Asp42 sets the character of this site: an acidic residue on a helix of the target, close to the greasy, aromatic surface of Leu38 and Tyr41. A binder must satisfy a negative charge and a hydrophobic patch almost side by side. The target is a DUF7674 family protein from Alphaproteobacteria, and the binder is a nanobody. Everything said here about structure and binding comes from computational prediction, not from measurement.

Target sequence: MSAINISFCCHLAFIFPELLSLLEEHLKDNTGEILPHLLMYDYCQLVSNDLGNRPWHKELLHTLEKIYSETDDDISNLIAVSFIESIHFTNDLDNKYTSLLGPKLLKHYNLVFKGYKT

Starting nanobody sequence: QVQLVESGGGLVQAGDSLTLSCAASGRTDIINIMGWFRQHPGKEREFVASINLRGGSTYYADSVKGRFTISRDDVKNMVYLQMNSLKPEDTAVYYCAAMVLYGDRLREKYAAYWGQGTQVTVSS

Structure prediction before any mutation:
Amino acid sequence: MSAINISFCCHLAFIFPELLSLLEEHLKDNTGEILPHLLMYDYCQLVSNDLGNRPWHKELLHTLEKIYSETDDDISNLIAVSFIESIHFTNDLDNKYTSLLGPKLLKHYNLVFKGYKT
Amino acid sequence: QVQLVESGGGLVQAGDSLTLSCAASGRTDIINIMGWFRQHPGKEREFVASINLRGGSTYYADSVKGRFTISRDDVKNMVYLQMNSLKPEDTAVYYCAAMVLYGDRLREKYAAYWGQGTQVTVSS
């Protein structure tokens, strides 16, 4: 759908090679097409696995924070809806995201998870 | 935060029709795609049909194309599966499921909410 969102998902896998196998698997599963919201969800699940114990997790979250804006742009919406809100469906047992997210993403995380966890 | 409740299952004869219903409640505003999976005895669940709630586009498994129709009622937060020309091989537990992610169709990997299932039995 959005070429900007597709480009962003690919760019993340270029910066963070740990994501490359997810991108390749996604392309195989979707006949060479990228569905950005599904792929971003998969990125969230991978980062959430053993969160904080791998240096690239912190670097990725920092990168998302730098790019994220509270304006209504395509990439920020993708990050909010398909990465941050997807944390709800991970097993974040130690609530580690609260110590790792930058201030803009943490604000959105708290808005979403304050409503869901109670 | 979303609950899905199926209804309408039962025992029918081959060639009969049956309509399944799925009622969504709770935070229904977050649901983007709803639809149905089924699980035959001793087999893995398989996709049946889905409907995108934002644009109304529908998808069907090849085994049910032309016989099953998925539809919705946005006012009632209901999704329906009209099953025509039922065959014994349609016998399964049917599950309603929902995705909160944007996507092309209901995909088991990304389905966040599931109903308890309703049995459909088609005798020959």
């Amino acid at each position: 759908m959005s070429a900007i969102n597709i480009s962003f998902c690919c760019h993340l896998a270029f910066i963070f090679p740990e994501l490359l196998s997810l991108l390749e698997e996604h392309l195989k599963d979707n006949t060479g097409e990228i569905l950005p919201h599904l792929l971003m969800y998969d990125y969230c699940q991978l980062v959430s696995n053993d969160l904080g114990n791998r240096p690239w997790h912190k670097e990725l979250l920092h990168t998302l924070e730098k790019i994220y804006s509270e304006t209504d742009d395509d990439i920020s919406n993708l990050i909010a809806v398909s990465f941050i809100e997807s944390i709800h469906f991970t097993n974040d047992l130690d609530n580690k995201y609260t110590s790792l997210l930058g201030p803009k993403l943490l604000k959105h995380y708290n808005l979403v998870f304050k409503g869901y966890k109670t | 935060q979303v609950q899905l409740v199926e209804s309408g299952g039962g025992l029918v004869q081959a060639g009969d029709s049956l309509t399944l219903s799925c009622a969504a409640s709770g935070r229904t505003d977050i649901i983007n795609i709803m639809g149905w999976f089924r699980q035959h005895p001793g087999k893995e669940r398989e996709f049946v049909a889905s409907i995108n709630l934002r644009g109304g586009s529908t998808y069907y498994a090849d085994s049910v194309k032309g016989r099953f129709t998925i539809s919705r009622d946005d006012v009632k937060n209901m999704v329906y599966l009209q099953m025509n020309s039922l065959k014994p091989e349609d016998t399964a537990v049917y599950y309603c499921a929902a995705m909160v992610l944007y996507g092309d169709r209901l995909r088991e990997k990304y389905a966040a909410y599931w109903g308890q299932g309703t049995q459909v039995t088609v005798s020959s």

Residues are numbered sequentially along each chain. In the starting model, the third binding loop (CDR3) does most of the work. Binder Tyr110 packs against target Leu38, Tyr41 and Asp42 and hydrogen-bonds to Asp42, while binder Lys109 forms a salt bridge with the same acid. Binder Leu101 lies against target Leu38, Tyr41 and Ser82, Tyr102 against His37, and Val100 and Ala112 against Phe89. Arg107 hydrogen-bonds to target Asn30. Outside the loop, framework residue Gln1 reaches the backbone of target Gly115 and packs on Tyr116.

## Trial 1: p.Tyr110Trp + p.Tyr113Ser

The p.Tyr110Trp + p.Tyr113Ser variant is built from the starting nanobody, the first working design. Toward the target, it is predicted to be much the weaker binder. Both replacements are in CDR3. Tyr110 packs on target Leu38, Tyr41 and Asp42 and hydrogen-bonds to Asp42; Tyr113 only grazes His88 and Phe89. The model finds no reliable placement for the variant, so its new contacts cannot be read. Tryptophan stays aromatic but is bulkier and lacks the tyrosine hydroxyl, which may be why it fits poorly beside Asp42. The working design stands.

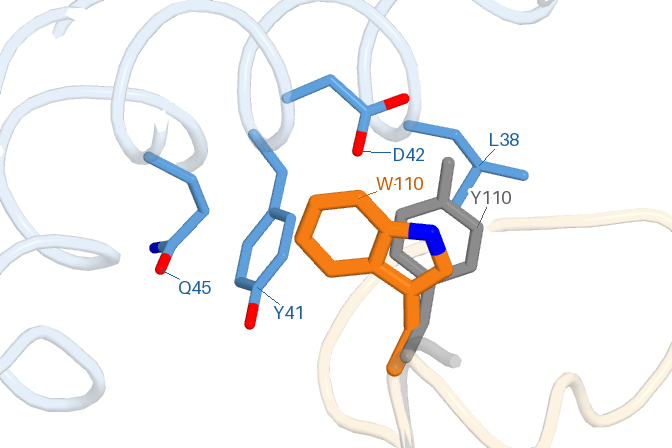
Binder p.Tyr110Trp, laid onto the earlier design's pose, near target Leu38, Tyr41, Asp42 and Gln45, with the old side chain gray, the new one orange and the target blue. Throughout, dashed lines are the polar contacts of just the one model drawn; some don't hold up in repeat predictions, and the text doesn't count them.

## Trial 2: p.Met99Trp + p.Lys109Tyr

In silico, the affinity of the p.Met99Trp + p.Lys109Tyr variant declines sharply relative to the working design. In CDR3, Met99 makes only slight contact with target Leu38, whereas Lys109 forms a salt bridge with Asp42. No dependable pose emerges for the variant. Tyrosine carries no positive charge, so the likely cost is the lost pairing with Asp42, though the bulky tryptophan may contribute too. Neither replacement is kept.

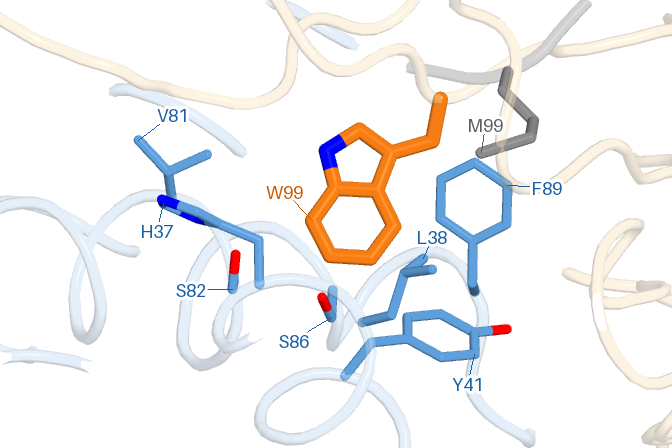
Binder p.Met99Trp near target His37, Leu38, Tyr41, Val81, Ser82, Ser86 and Phe89.

## Trial 3: p.Leu101Gly + p.Tyr110Glu

Carrying p.Leu101Gly + p.Tyr110Glu, the binder is, in relation to the working design, severely impaired in predicted binding. Leu101 packs on target Leu38, Tyr41 and Ser82, next to the ground held by Tyr110. Glycine has no side chain to cover that surface, and glutamate would bring a negative charge towards the negative Asp42. Either change could plausibly do harm; the trial cannot separate them, and the variant's own contacts are not resolved. The working design is unchanged.

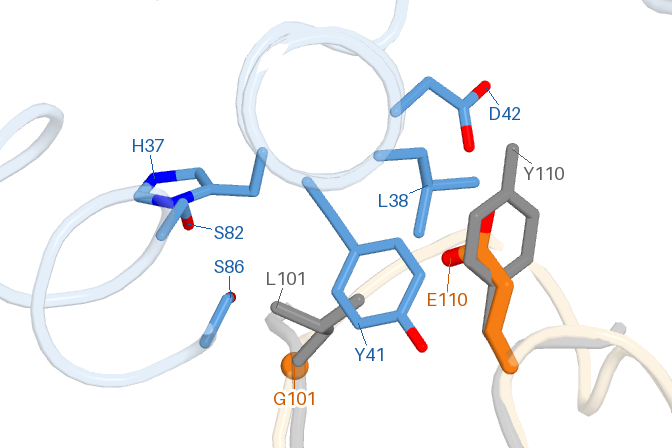
Binder p.Leu101Gly and p.Tyr110Glu, laid onto the earlier design's pose, near target His37, Leu38, Tyr41, Asp42, Ser82 and Ser86.

## Trial 4: p.Arg27Met + p.Tyr113Trp

With p.Arg27Met + p.Tyr113Trp, the binder is expected to hold the target less firmly, a plain loss. Arg27, in the first binding loop (CDR1), lightly touches target Tyr116, and Tyr113 in CDR3 has similarly slight contact with His88 and Phe89. The prediction gives no trustworthy pose for the new side chains. Since both original residues are marginal at the interface, the contacts do not explain the decline. Both replacements are dropped.

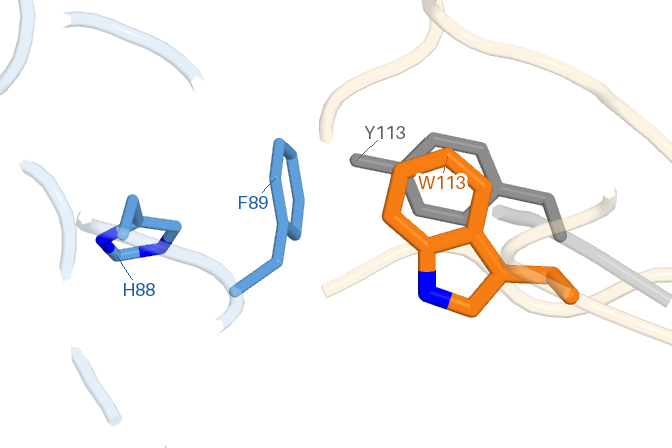
Binder p.Tyr113Trp near target His88 and Phe89.

## Trial 5: p.Arg27Gly + p.Tyr110Phe

The p.Arg27Gly + p.Tyr110Phe variant probably binds the target far worse than the working design, according to the model. Arg27 has only its light touch on target Tyr116 to lose. Tyr110 has more at stake: packing on Leu38, Tyr41 and Asp42, plus the hydrogen bond to Asp42. Phenylalanine keeps the aromatic ring but has no hydroxyl, so that hydrogen bond cannot form, a likely part of the loss. With no settled pose and two changes together, the share of each stays open. The working design carries on as before.

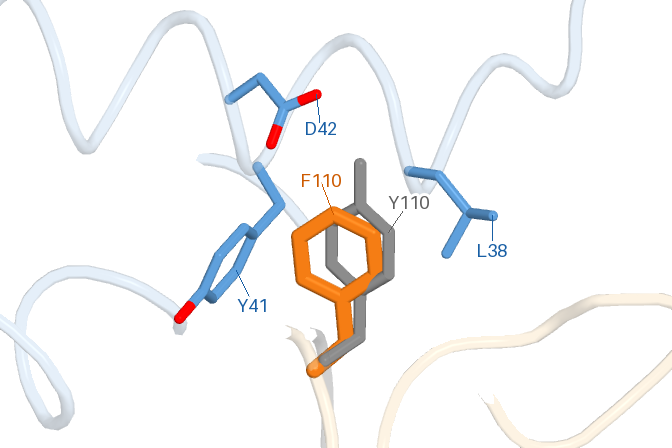
Binder p.Tyr110Phe, laid onto the earlier design's pose, near target Leu38, Tyr41 and Asp42.

## Trial 6: p.Leu101Tyr + p.Tyr110Gly

With p.Leu101Tyr + p.Tyr110Gly installed, the binder is predicted to prove a greatly inferior one. The pair moves the tyrosine from position 110 to position 101, where leucine covers target Leu38, Tyr41 and Ser82. Glycine at 110 leaves nothing to pack on Leu38 and Tyr41 or to hydrogen-bond with Asp42. The tyrosine at 101 apparently does not make up for this, though no confident model shows where it goes. The working design is still the starting nanobody.

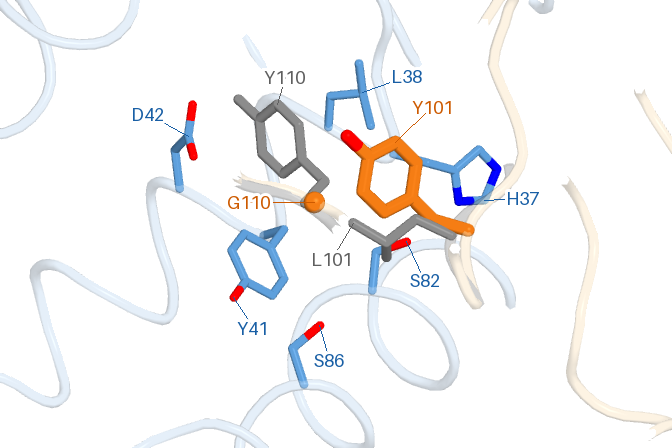
Binder p.Leu101Tyr and p.Tyr110Gly, laid onto the earlier design's pose, near target His37, Leu38, Tyr41, Asp42, Ser82 and Ser86.

## Trial 7: p.Ile30Asn + p.Leu101Pro

The p.Ile30Asn + p.Leu101Pro variant is built from the working design, and toward the target it is the stronger binder by prediction, a plain gain. The whole pose shifts. Asn30, in CDR1, lightly touches target Glu85, Ile87 and Tyr116, where Ile30 had touched only Tyr116. Pro101 still packs on Leu38 and Tyr41 but leaves Ser82. Elsewhere, binder Arg54 in the second binding loop (CDR2) gains a salt bridge with Glu85, Arg27 packs on Tyr116, and Val100 trades Phe89 for Tyr41. Ala112 loses Phe89, and Lys109 loses Asp42. The new charge pairing with Glu85 may help offset these losses. Both replacements enter the working design.

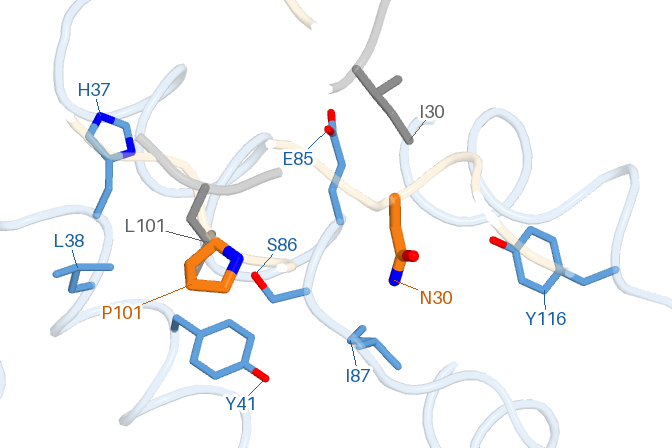
Binder p.Ile30Asn and p.Leu101Pro near target His37, Leu38, Tyr41, Glu85, Ser86, Ile87 and Tyr116.

## Trial 8: p.Arg54Glu + p.Lys109His

In silico, the affinity of the p.Arg54Glu + p.Lys109His variant falls far below that of the working design. In the shifted pose, Arg54 pairs with target Glu85, and Lys109 with target Glu25 and Asp29. Glu54 keeps no steady contact, and His109 merely brushes Asp42. Tyr102 gains packing on Val81, while Arg107 loses Leu38. The probable reason is electrostatic: the replacements give up positive charge facing an acidic surface. Arg54 and Lys109 both stay.

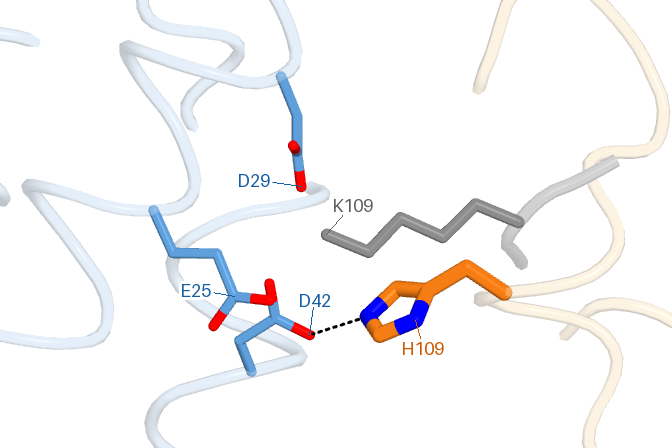
Binder p.Lys109His near target Glu25, Asp29 and Asp42.

## Trial 9: p.Pro101Ala + p.Tyr102Phe

Carrying p.Pro101Ala + p.Tyr102Phe, the binder is, in relation to the working design, essentially unchanged in predicted binding. Ala101 keeps target Tyr41 but loses Leu38. Phe102 keeps His37 and adds Val81. Arg27 exchanges its packing on Tyr116 for a hydrogen bond to the backbone of Phe113. Tyr102 made no hydrogen bond to the target, so losing its hydroxyl probably costs little. The small gains and losses seem to balance, and the working design keeps Pro101 and Tyr102.

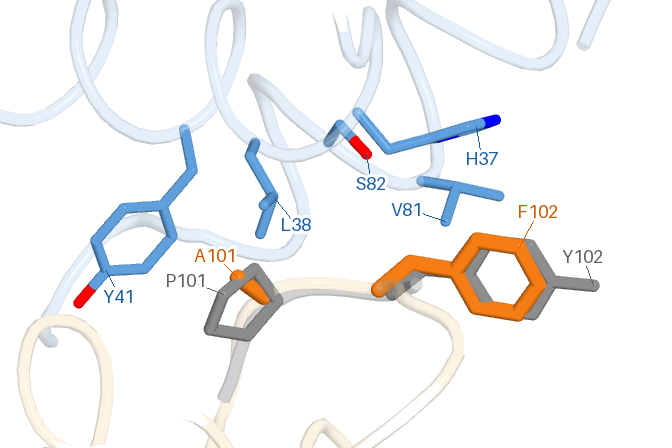
Binder p.Pro101Ala and p.Tyr102Phe near target His37, Leu38, Tyr41, Val81 and Ser82.

## Trial 10: p.Asp29Glu + p.Tyr102Phe

With p.Asp29Glu + p.Tyr102Phe, the binder is modelled to hold the target about as firmly as before. Binder Asp29, in CDR1, hydrogen-bonds to and packs on target Tyr116; Glu29 makes no steady contact, even though its charge is the same. Phe102 stays on His37, and Arg27 loses its packing on Tyr116. The contacts do not show why these losses cost so little. Neither replacement is carried forward.

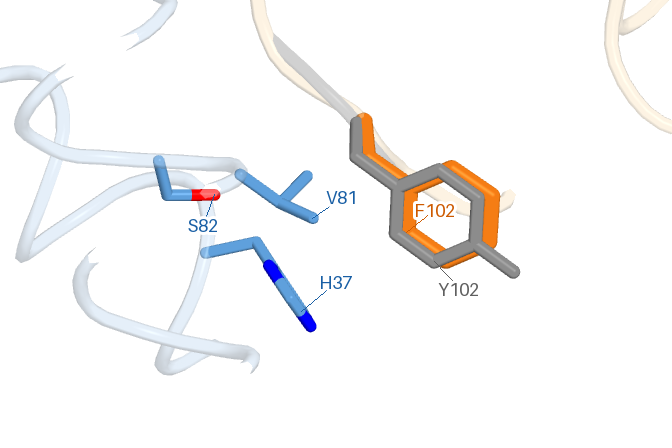
Binder p.Tyr102Phe near target His37, Val81 and Ser82.

## Trial 11: p.Asp29Asn + p.Tyr110Phe

The p.Asp29Asn + p.Tyr110Phe variant probably binds the target worse than the working design, a plain predicted loss. Asn29 packs on target Phe113 instead of bonding to Tyr116. Phe110 keeps all the packing of Tyr110, on Leu38, Tyr41 and Asp42, but not the hydrogen bond to Asp42. Arg27 also loses Tyr116, and Lys109 loses its salt bridge with Glu25. The missing polar contacts plausibly account for the decline, without showing which matters most. The working design keeps Asp29 and Tyr110.

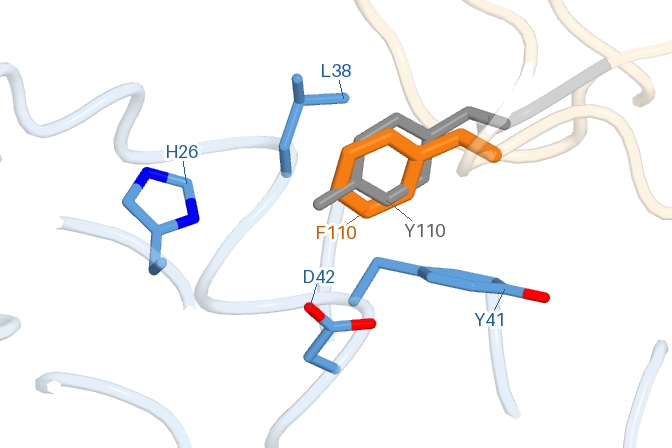
Binder p.Tyr110Phe near target His26, Leu38, Tyr41 and Asp42.

## Trial 12: p.Asn32Lys + p.Arg107Tyr

With p.Asn32Lys + p.Arg107Tyr installed, the binder is expected to prove plainly superior to the working design. Asn32, in CDR1, has no steady contact with the target. Lys32 forms a salt bridge with target Glu85, packs on it and hydrogen-bonds to the backbone of Val81. Tyr107 packs on Leu38, as Arg107 did. Tyr102 also gains Val81, while Arg27 swaps Tyr116 for the backbone of Phe113. A positive side chain beside Glu85 is a likely source of the gain, though Tyr107 may share in it. Both replacements join the working design.

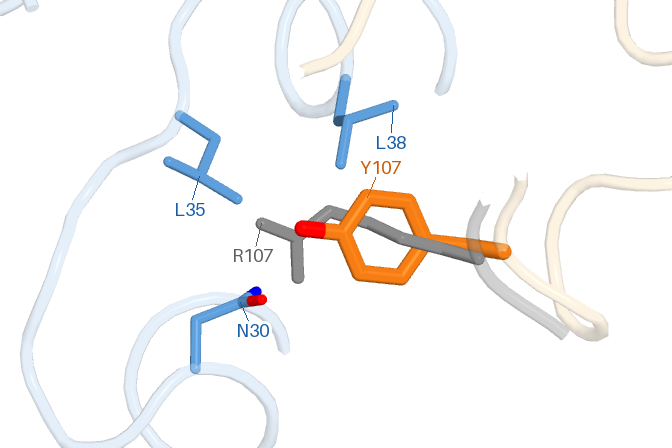
Binder p.Arg107Tyr near target Asn30, Leu35 and Leu38.

## Trial 13: p.Lys32Phe + p.Met99Ile

The p.Lys32Phe + p.Met99Ile variant is built from the working design, and toward the target it is computed to be much the weaker binder. Phenylalanine cannot replace the salt bridge of Lys32 with target Glu85 or its hydrogen bond to the backbone of Val81. That is the likelier injury, since Met99 only skims Leu38, but the variant has no reliable pose to confirm it. Lys32 and Met99 remain.

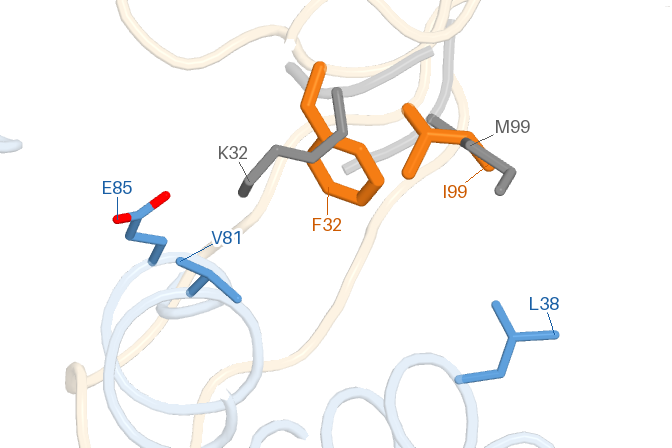
Binder p.Lys32Phe and p.Met99Ile, laid onto the earlier design's pose, near target Leu38, Val81 and Glu85.

## Trial 14: p.Arg54Gln + p.Lys109Tyr

In silico, the affinity of the p.Arg54Gln + p.Lys109Tyr variant drops steeply relative to the working design. Arg54 now has just a slight contact with target Val81, whereas Lys109 forms salt bridges with Glu25 and Asp29. Both replacements remove positive charge, and the uncharged tyrosine at 109 probably matters because it faces two acids. The model offers no firm placement, so the balance between the two changes is unsettled. Arg54 and Lys109 stay.

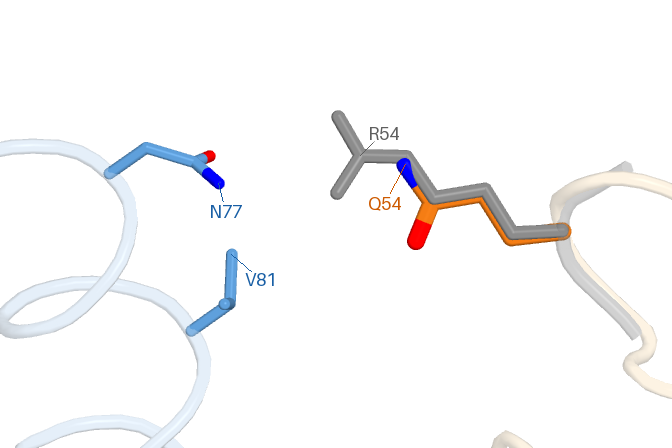
Binder p.Arg54Gln, laid onto the earlier design's pose, near target Asn77 and Val81.

## Trial 15: p.Arg27Ile + p.Tyr102Thr

Carrying p.Arg27Ile + p.Tyr102Thr, the binder is, in relation to the working design, plainly improved in predicted binding. Arg27 packs on target Phe89 and hydrogen-bonds to the backbone of Phe113. Ile27 gives up that bond but packs on both Phe89 and Tyr116. Thr102 keeps His37 and releases Val81. Nearby, the backbones of binder Thr28 and Asp29 now hydrogen-bond to Tyr116, as does the Asp29 side chain. A hydrophobic residue suits these aromatic neighbors, a reasonable but unisolated explanation. Both replacements are carried forward.

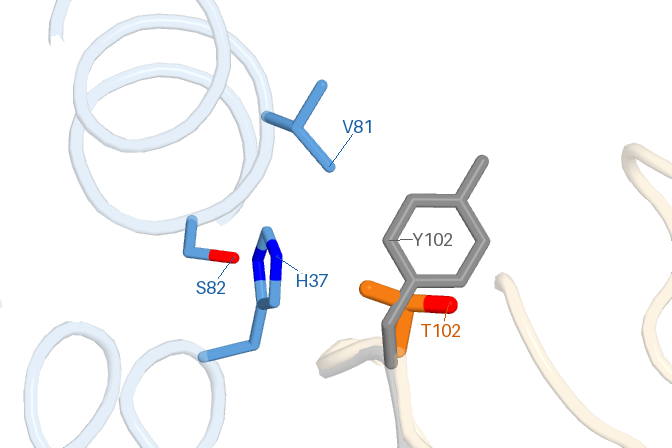
Binder p.Tyr102Thr near target His37, Val81 and Ser82.

## Trial 16: p.Asp29Phe + p.Val100Tyr

With p.Asp29Phe + p.Val100Tyr, the binder is predicted to hold the target far less firmly. Phe29 packs on target Val112, Phe113 and Tyr116 but loses the hydrogen bonds of Asp29 to Tyr116. Tyr100 keeps Tyr41 and exchanges Ser86 for His88. Around them, Ile27 loses Phe89, the backbone of Thr28 loses its hydrogen bond to Tyr116, and Asn30 no longer packs on Glu85. The added aromatic surface apparently does not repay this disruption. Asp29 and Val100 are retained.

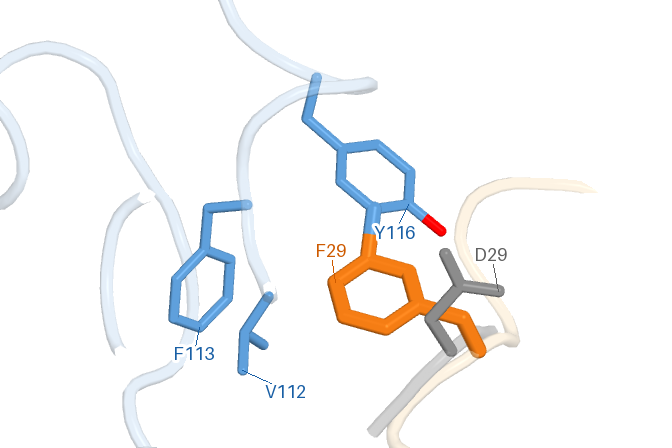
Binder p.Asp29Phe near target Val112, Phe113 and Tyr116.

## The best design and what the target wants

The best design overall is the one formed in trial 15. It carries p.Arg27Ile + p.Ile30Asn + p.Asn32Lys + p.Leu101Pro + p.Tyr102Thr + p.Arg107Tyr and is predicted to bind far better than the starting nanobody.

Final nanobody sequence: QVQLVESGGGLVQAGDSLTLSCAASGITDNIKIMGWFRQHPGKEREFVASINLRGGSTYYADSVKGRFTISRDDVKNMVYLQMNSLKPEDTAVYYCAAMVPTGDRLYEKYAAYWGQGTQVTVSS

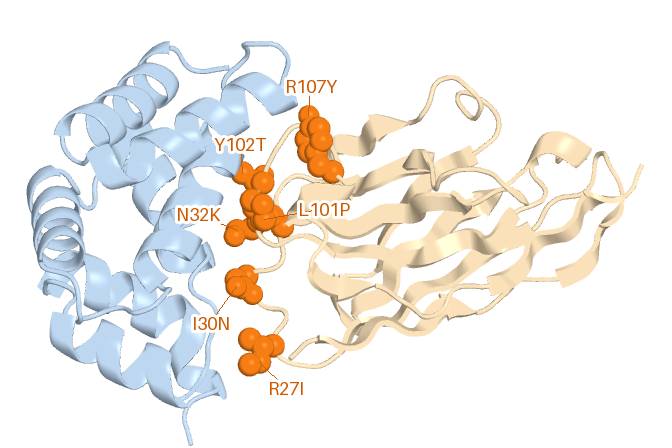
The whole final complex, with the target pale blue, the binder pale orange and the side chains that differ from the start shown as orange spheres.

The predictions favor a binder that places positive charge against the target's acids and modest hydrophobic or aromatic groups against its greasy patches. Every trial changed two residues, so these lessons describe positions in context, not isolated effects.

Position 110 favors tyrosine, which covers target Leu38 and Tyr41 and hydrogen-bonds to Asp42. Tryptophan, phenylalanine, glutamate and glycine all appear in weaker variants. Position 109 favors lysine, whose acidic partner varies with the pose and is target Asp29 in the final model; tyrosine and histidine accompany large losses. Position 32 also favors lysine, for Glu85 and the backbone of Val81. Arginine at 54 pairs with Glu85 in the final model and is best kept, though both trials that replaced it also altered Lys109.

Along CDR1, isoleucine at 27 suits target Phe89 and Tyr116. Asparagine at 30 hydrogen-bonds to the backbone of Glu85 and packs on Glu85 and Phe113. Aspartate at 29 bonds to Tyr116; glutamate appears tolerated there, while asparagine and phenylalanine come with losses.

In CDR3, proline at 101 packs on Leu38 and Tyr41, and alanine seems an acceptable substitute. Position 102 is forgiving: threonine and phenylalanine both keep His37. Tyrosine at 107 covers Leu38, and valine at 100 packs on Tyr41 and Ser86.

What to avoid is removing positive charge near the acids, placing negative charge beside them, or trading the polar contacts around Asp42 and Tyr116 for extra aromatic bulk.